Fitting a minibinder to a SnoaL-like protein

The surface this binder covers, on a SnoaL-like protein from Camelimonas, is formed by two helical stretches and a neighbouring loop. Aromatic side chains and small alanines make up much of it, with a few charged residues among them. The binder is a helical protein of 85 residues that meets this surface mainly through its third helix.

Target sequence: MGEVDQAAIAADFIRRWRAWAATHDPAGAAAMFADNPTLMSPVFHGPKQSKDYAVAVVCHALAVFENFRYVSEWSSDDGVILGFEANVGPHQLRGVDRFRLDDQGRVTELEVMIRPLNALAEVGERMKARFAASAA

Starting binder: GEEEKEKVKEALRELREAMRKAFKNGFKEEDKEKVAEAMEDLKEALEEAGFSEKRVKKVLLAMGLYYEFGFDFDEDEIFDIIMNN

The predicted pose of the binder on its target:
């Protein structure tokens, strides 16, 4: 890992992730993750290590968010943080996606934080409805 | 048959109760283990009811999402969704 250019990996990852997120295409989501990524959502009590789960959550969330856009970027040896803004119904929200990457630029961890509480609650209600529908 | 469908409904009820306990107790390891056991029981009930591997996976993923987000559910509503597709 020390021989790999972390800045180049991060920059390439950011380009790929932003491009994928703009399409809202679930078929492309799996390629962005390593084989067994850990997801930490703003609602989870604890981390979940599952690619199927990670893909499902990010795809449902992008469907719930309205006017979604990334507005800031930070990177370091430890990974990438992308700040975002969106709406959910009448609420405006802000959040961050914190990523850790493998040496191929695939996501090994994704942690998501969202504020304020009332917007997060509305995101939760809409996610719940989508989860119910996905059981069909 | 009807016996297999009733087992699915019972598995959903048991899963709901395990999840509610986990939520109340703050998701301790014992509670997580009970939820995992209920998920496996649901998987087996669905398989015995003749659901394809693909359908079983979709249902288990959906219920896992409910658990991980701390959402309660109505077992009759979920049962109807599962059986009417």

All the structures and binding outcomes here come from computation, and none has been measured. Each mutant is made from the best design so far, called the template, and is compared with it. Mutations are always in the binder.

What does E to Q at position 68, in the third helix, do?

Result: Predicted affinity holds steady, and the template stays. The glutamate lies against target residues F44, K48 and Y53. Glutamine keeps only K48 of these but adds a hydrogen bond to the target's L39 backbone, apparently an even trade.

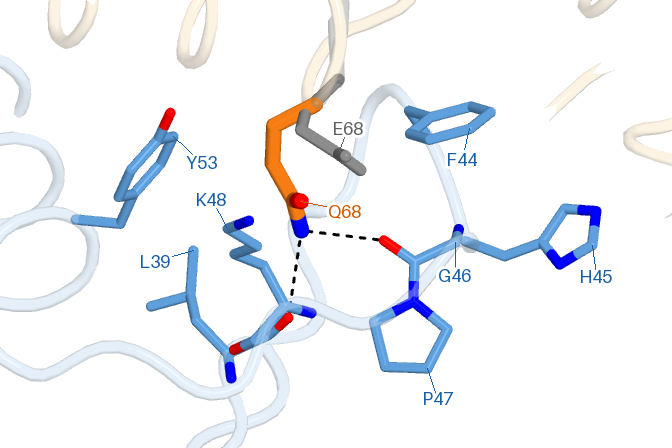
E to Q at position 68, with the old side chain gray, the new one orange, and target residues including L39, F44, K48 and Y53 blue. Throughout, dashed lines are the polar contacts of just the one model drawn; the text counts only contacts that most of the models share.

How does F to W at position 71, in the loop after that helix, fare?

Result: Computed binding goes down. The phenylalanine nestles among the target's G124, M127, K128 and F131. Tryptophan may be too bulky there, though this mutant cannot be placed reliably.

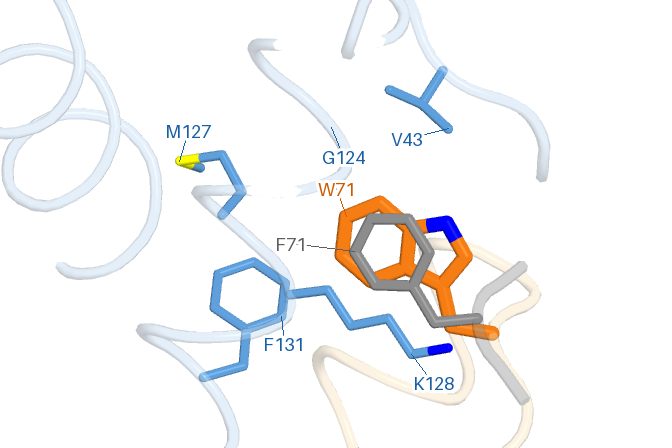
F to W at position 71, with target residues G124, M127, K128 and F131.

What about A to V at position 62, in the third helix?

Result: Predicted affinity decreases. The alanine sits against target A135, which may leave little room for a branched side chain. The modelled arrangement with valine is uncertain.

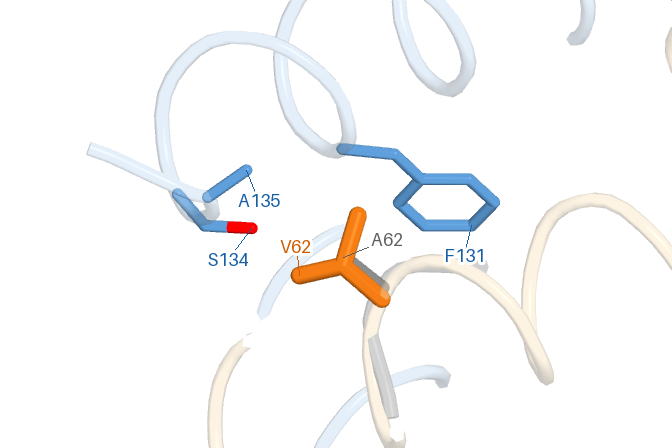
A to V at position 62, beside target F131, S134 and A135.

What happens with F to K at position 71?

Result: Computed binding goes down sharply, and no dependable pose emerges. A flexible, charged lysine is probably a poor substitute for a ring lying against target M127 and F131.

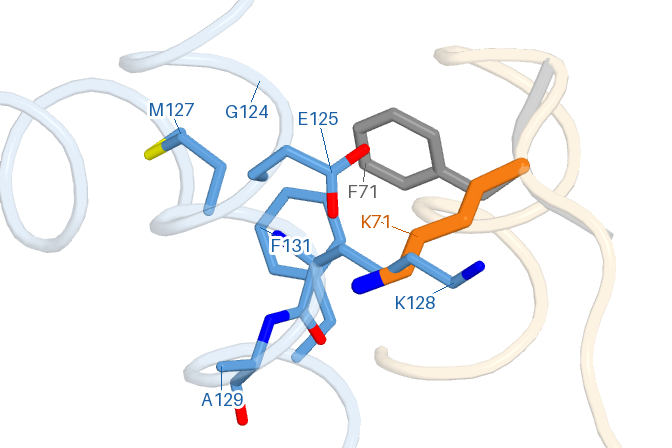
F to K at position 71, laid onto the template's pose near target M127, K128 and F131.

What is the effect of N to D at position 85, the binder's last residue?

Result: There is little change in predicted affinity, so the mutation is not kept. Asparagine only grazes target A136, and aspartate makes no lasting contact. The salt bridge from binder K57 to target D52 also disappears, at no evident cost.

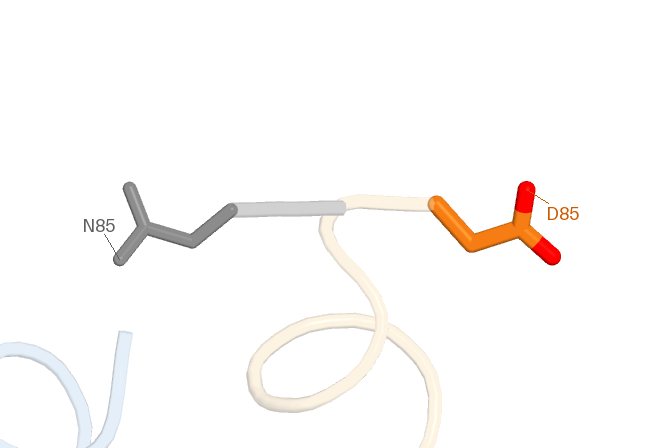
N to D at position 85, with the old binder laid onto the new pose.

What follows from F to M at position 27, in the loop after the first helix?

Result: Computed binding stays level, and the template is unchanged. Phenylalanine rests on target H45, whereas methionine rests on the adjacent F44. Binder K57 again loses its salt bridge.

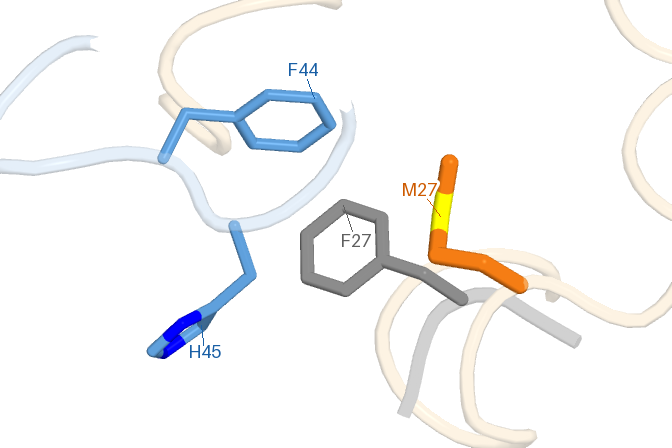
F to M at position 27, with target F44 and H45.

How about L to I at position 65, in the third helix?

Result: Predicted affinity decreases steeply. Leucine fits among the target's Y53, A56 and F131, while the mutant has no trustworthy pose. Isoleucine is the same size but branches closer to the backbone, which suggests that shape matters here.

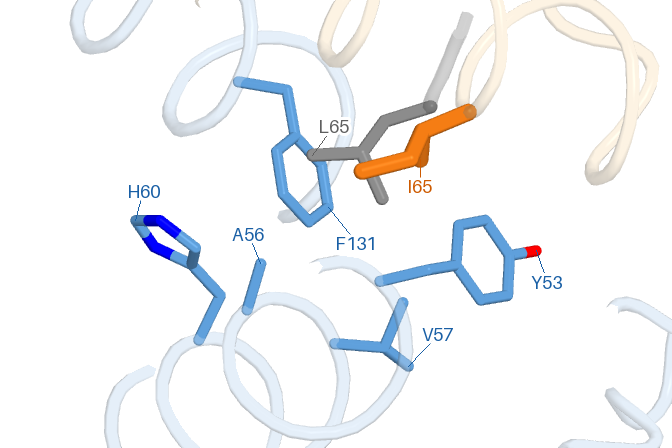
L to I at position 65, among target Y53, A56 and F131.

What if K to A at position 32 is paired with F to W at position 71?

Result: Computed binding goes down. Position 32, in the second helix, does not consistently touch the target before or after. Tryptophan keeps target G124 and K128 but loses M127 and F131, and binder F69 leaves target V57. New hydrogen bonds from binder E68 to target H45 do not appear to compensate. Since tryptophan also fares worse alone, it is the likely cause.

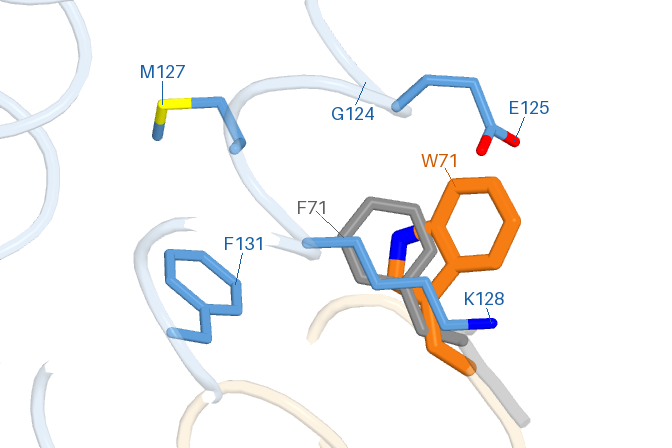
F to W at position 71 in the double mutant, with target G124, M127, K128 and F131.

How does A to F at position 62 fare?

Result: Predicted affinity decreases greatly, and the binder's placement is uncertain. A ring probably cannot fit where alanine's methyl group meets target A135.

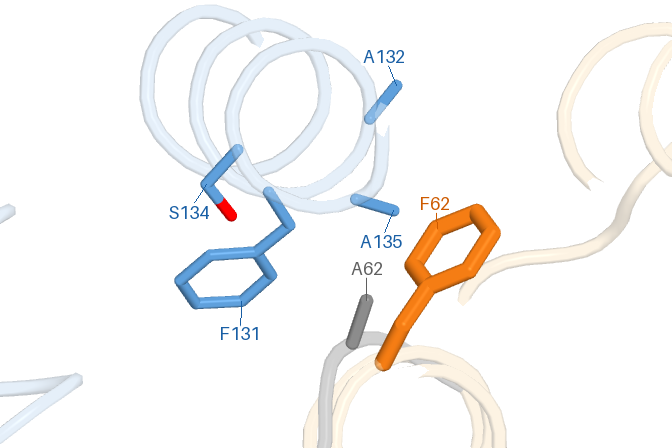
A to F at position 62, with target F131, A132, S134 and A135.

What about A to I at position 62?

Result: Computed binding falls a long way. No reliable structure shows why, but crowding against target A135 would agree with the results for valine and phenylalanine.

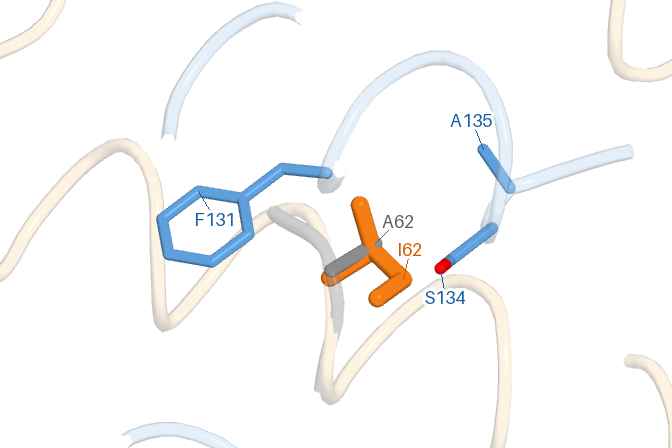
A to I at position 62, beside target F131, S134 and A135.

What does E to G at position 68 do?

Result: Predicted affinity increases, and this mutant becomes the template. The glutamate's packing against target F44, K48 and Y53 gives way to faint contact with S41, F44 and Y53. Binder L61 now reaches target A56 and binder Y66 hydrogen bonds to the target's A132 backbone, although binder K57 loses its salt bridge. As the similarly sized glutamine makes little difference, removing bulk may be what lets the helix settle.

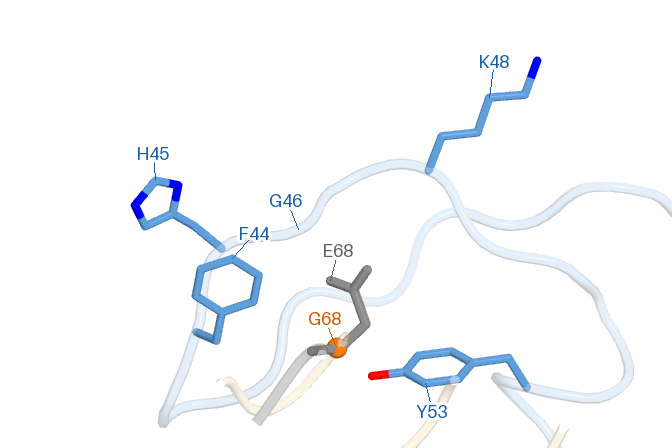
E to G at position 68, with target F44, K48 and Y53.

What comes of F to R at position 27 together with E to Q at position 40?

Result: Computed binding goes up, and both mutations join the template. Arginine lies on target F44, as phenylalanine does in the glycine template, and position 40 in the second helix makes no lasting contact with the target either way. The contacts do not explain the gain, and neither mutation can be credited alone.

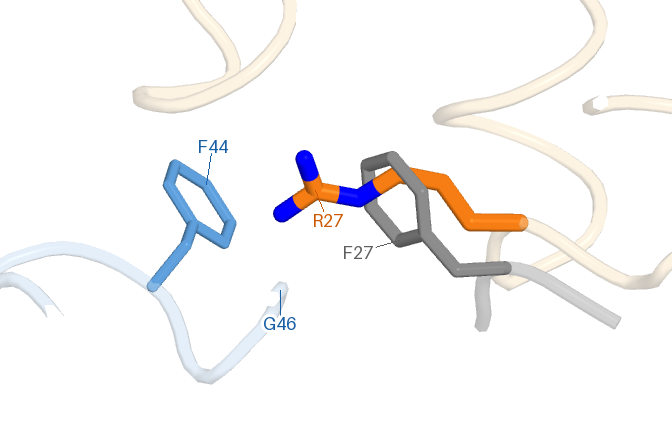
F to R at position 27, near target F44 and G46.

What does A to Q at position 62 do?

Result: Predicted affinity drops sharply. Glutamine trades target A135 for contact with S134 and a hydrogen bond to H60. Other contacts form too, but binder R27 leaves target F44, binder L65 leaves target A56 and binder F69 leaves target S41. The longer side chain seems to shift the whole interface.

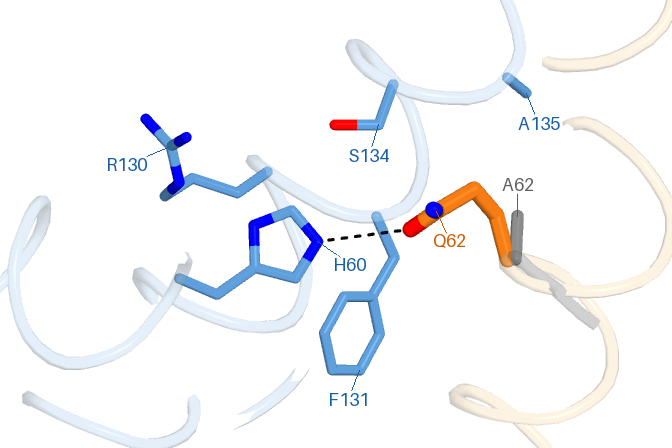
A to Q at position 62, with target H60, S134 and A135.

How about Y to F at position 66, in the third helix?

Result: Predicted affinity increases, giving a new template. The ring still meets target K128, F131 and A132, but the hydrogen bonds to the K128 and A132 backbones go with the hydroxyl. Binder R27 gains one to the target's H45 backbone. Perhaps the hydroxyl's bonds do not repay the cost of taking it out of water.

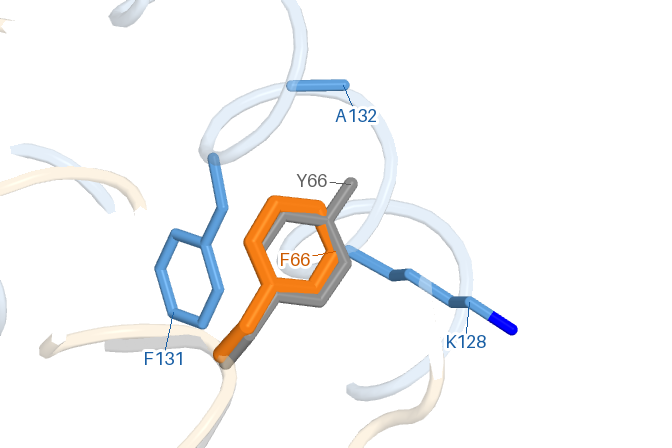
Y to F at position 66, with target K128, F131 and A132.

What happens with F to K at position 23, in the first helix?

Result: Computed binding goes up, and lysine is kept. Phenylalanine only brushes target F44, whereas lysine lies against it, plausibly using its long carbon chain. Binder F66 no longer packs against target K128.

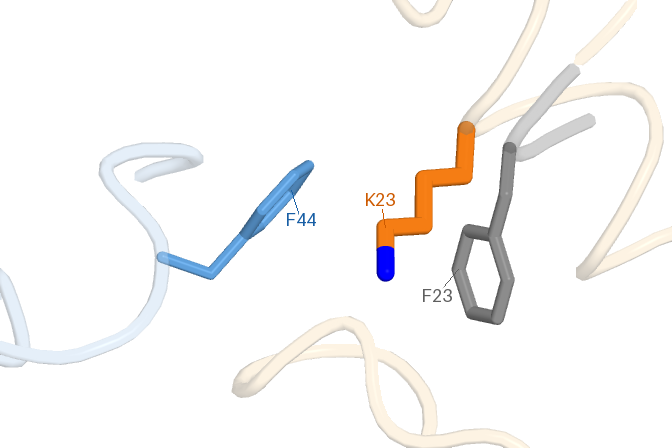
F to K at position 23, beside target F44.

What follows from R to Q at position 55, in the third helix?

Result: Predicted affinity is about the same, so the template stays. Arginine just skims target A135 and A136, and glutamine has no lasting contact.

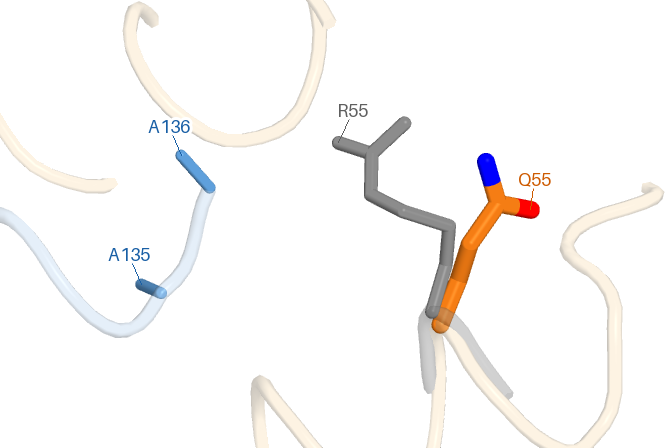
R to Q at position 55, near target A135 and A136.

How does L to F at position 65 fare?

Result: Computed binding goes down steeply. The ring keeps target Y53 and F131 but swaps A56 for M127 and K128. Despite some new packing elsewhere, binder K23 leaves target F44, binder A62 leaves target A135, and binder K58 loses its hydrogen bond to the target's A136 backbone. As with isoleucine, the site appears to prefer leucine's shape.

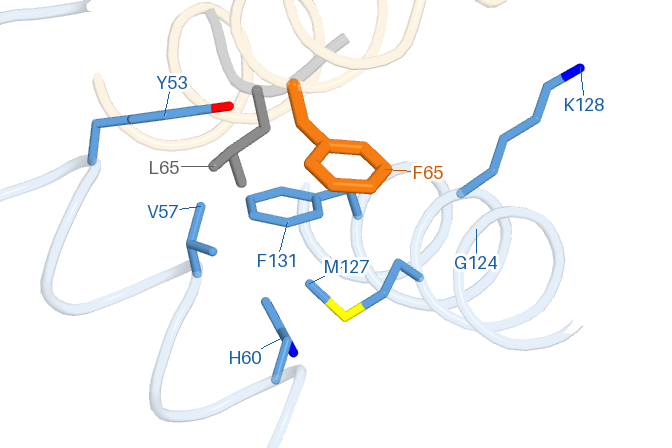
L to F at position 65, among target Y53, M127, K128 and F131.

What if K to M at position 57 is paired with Y to I at position 67?

Result: Predicted affinity decreases. Both lie in the third helix. Position 57 holds no persistent contact with the target before or after, while isoleucine loses tyrosine's light touch on target F44. Binder R27 also comes off F44, which may explain the loss, but neither mutation is tested alone.

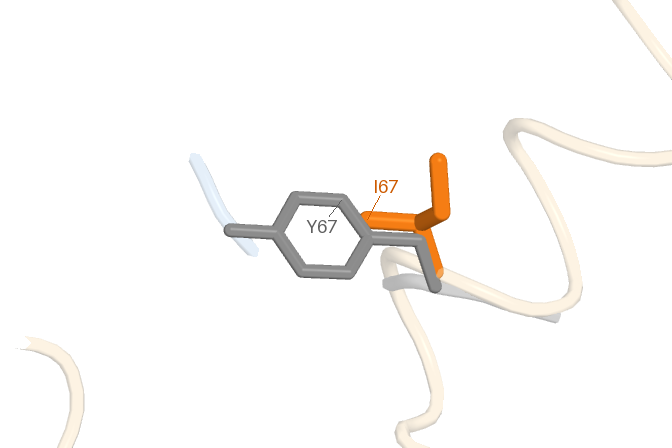
Y to I at position 67, with no target residue near enough to be drawn.

The best design overall carries F to K at position 23, F to R at position 27, E to Q at position 40, Y to F at position 66 and E to G at position 68. Its predicted affinity is far above that of the start, and its interface is modelled with confidence.

Final binder: GEEEKEKVKEALRELREAMRKAKKNGRKEEDKEKVAEAMQDLKEALEEAGFSEKRVKKVLLAMGLFYGFGFDFDEDEIFDIIMNN

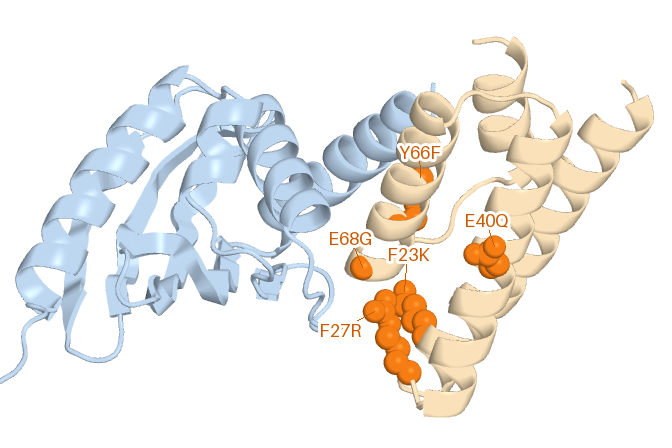
The final complex, with the target pale blue, the binder pale orange and the changed side chains as orange spheres.

The predictions favor a closely fitted hydrophobic core. Binder L65 meets target Y53, A56 and F131, and neither isoleucine nor phenylalanine can stand in for it. Binder F69 and F71 both reach target V43, M127 and F131, with tryptophan and lysine disfavored at 71. Alanine is favored at position 62, against target A135, since every larger residue tried lowers computed binding. Binder L61, I78 and I81 add packing and K58 adds a hydrogen bond to the target's backbone, though these, like F69, are never varied.

Around that core, the predictions favor phenylalanine over tyrosine at 66, glycine at 68, and lysine at 23 against target F44, where binder R27 also lies. They argue against adding bulk to the core, even when it brings a new hydrogen bond.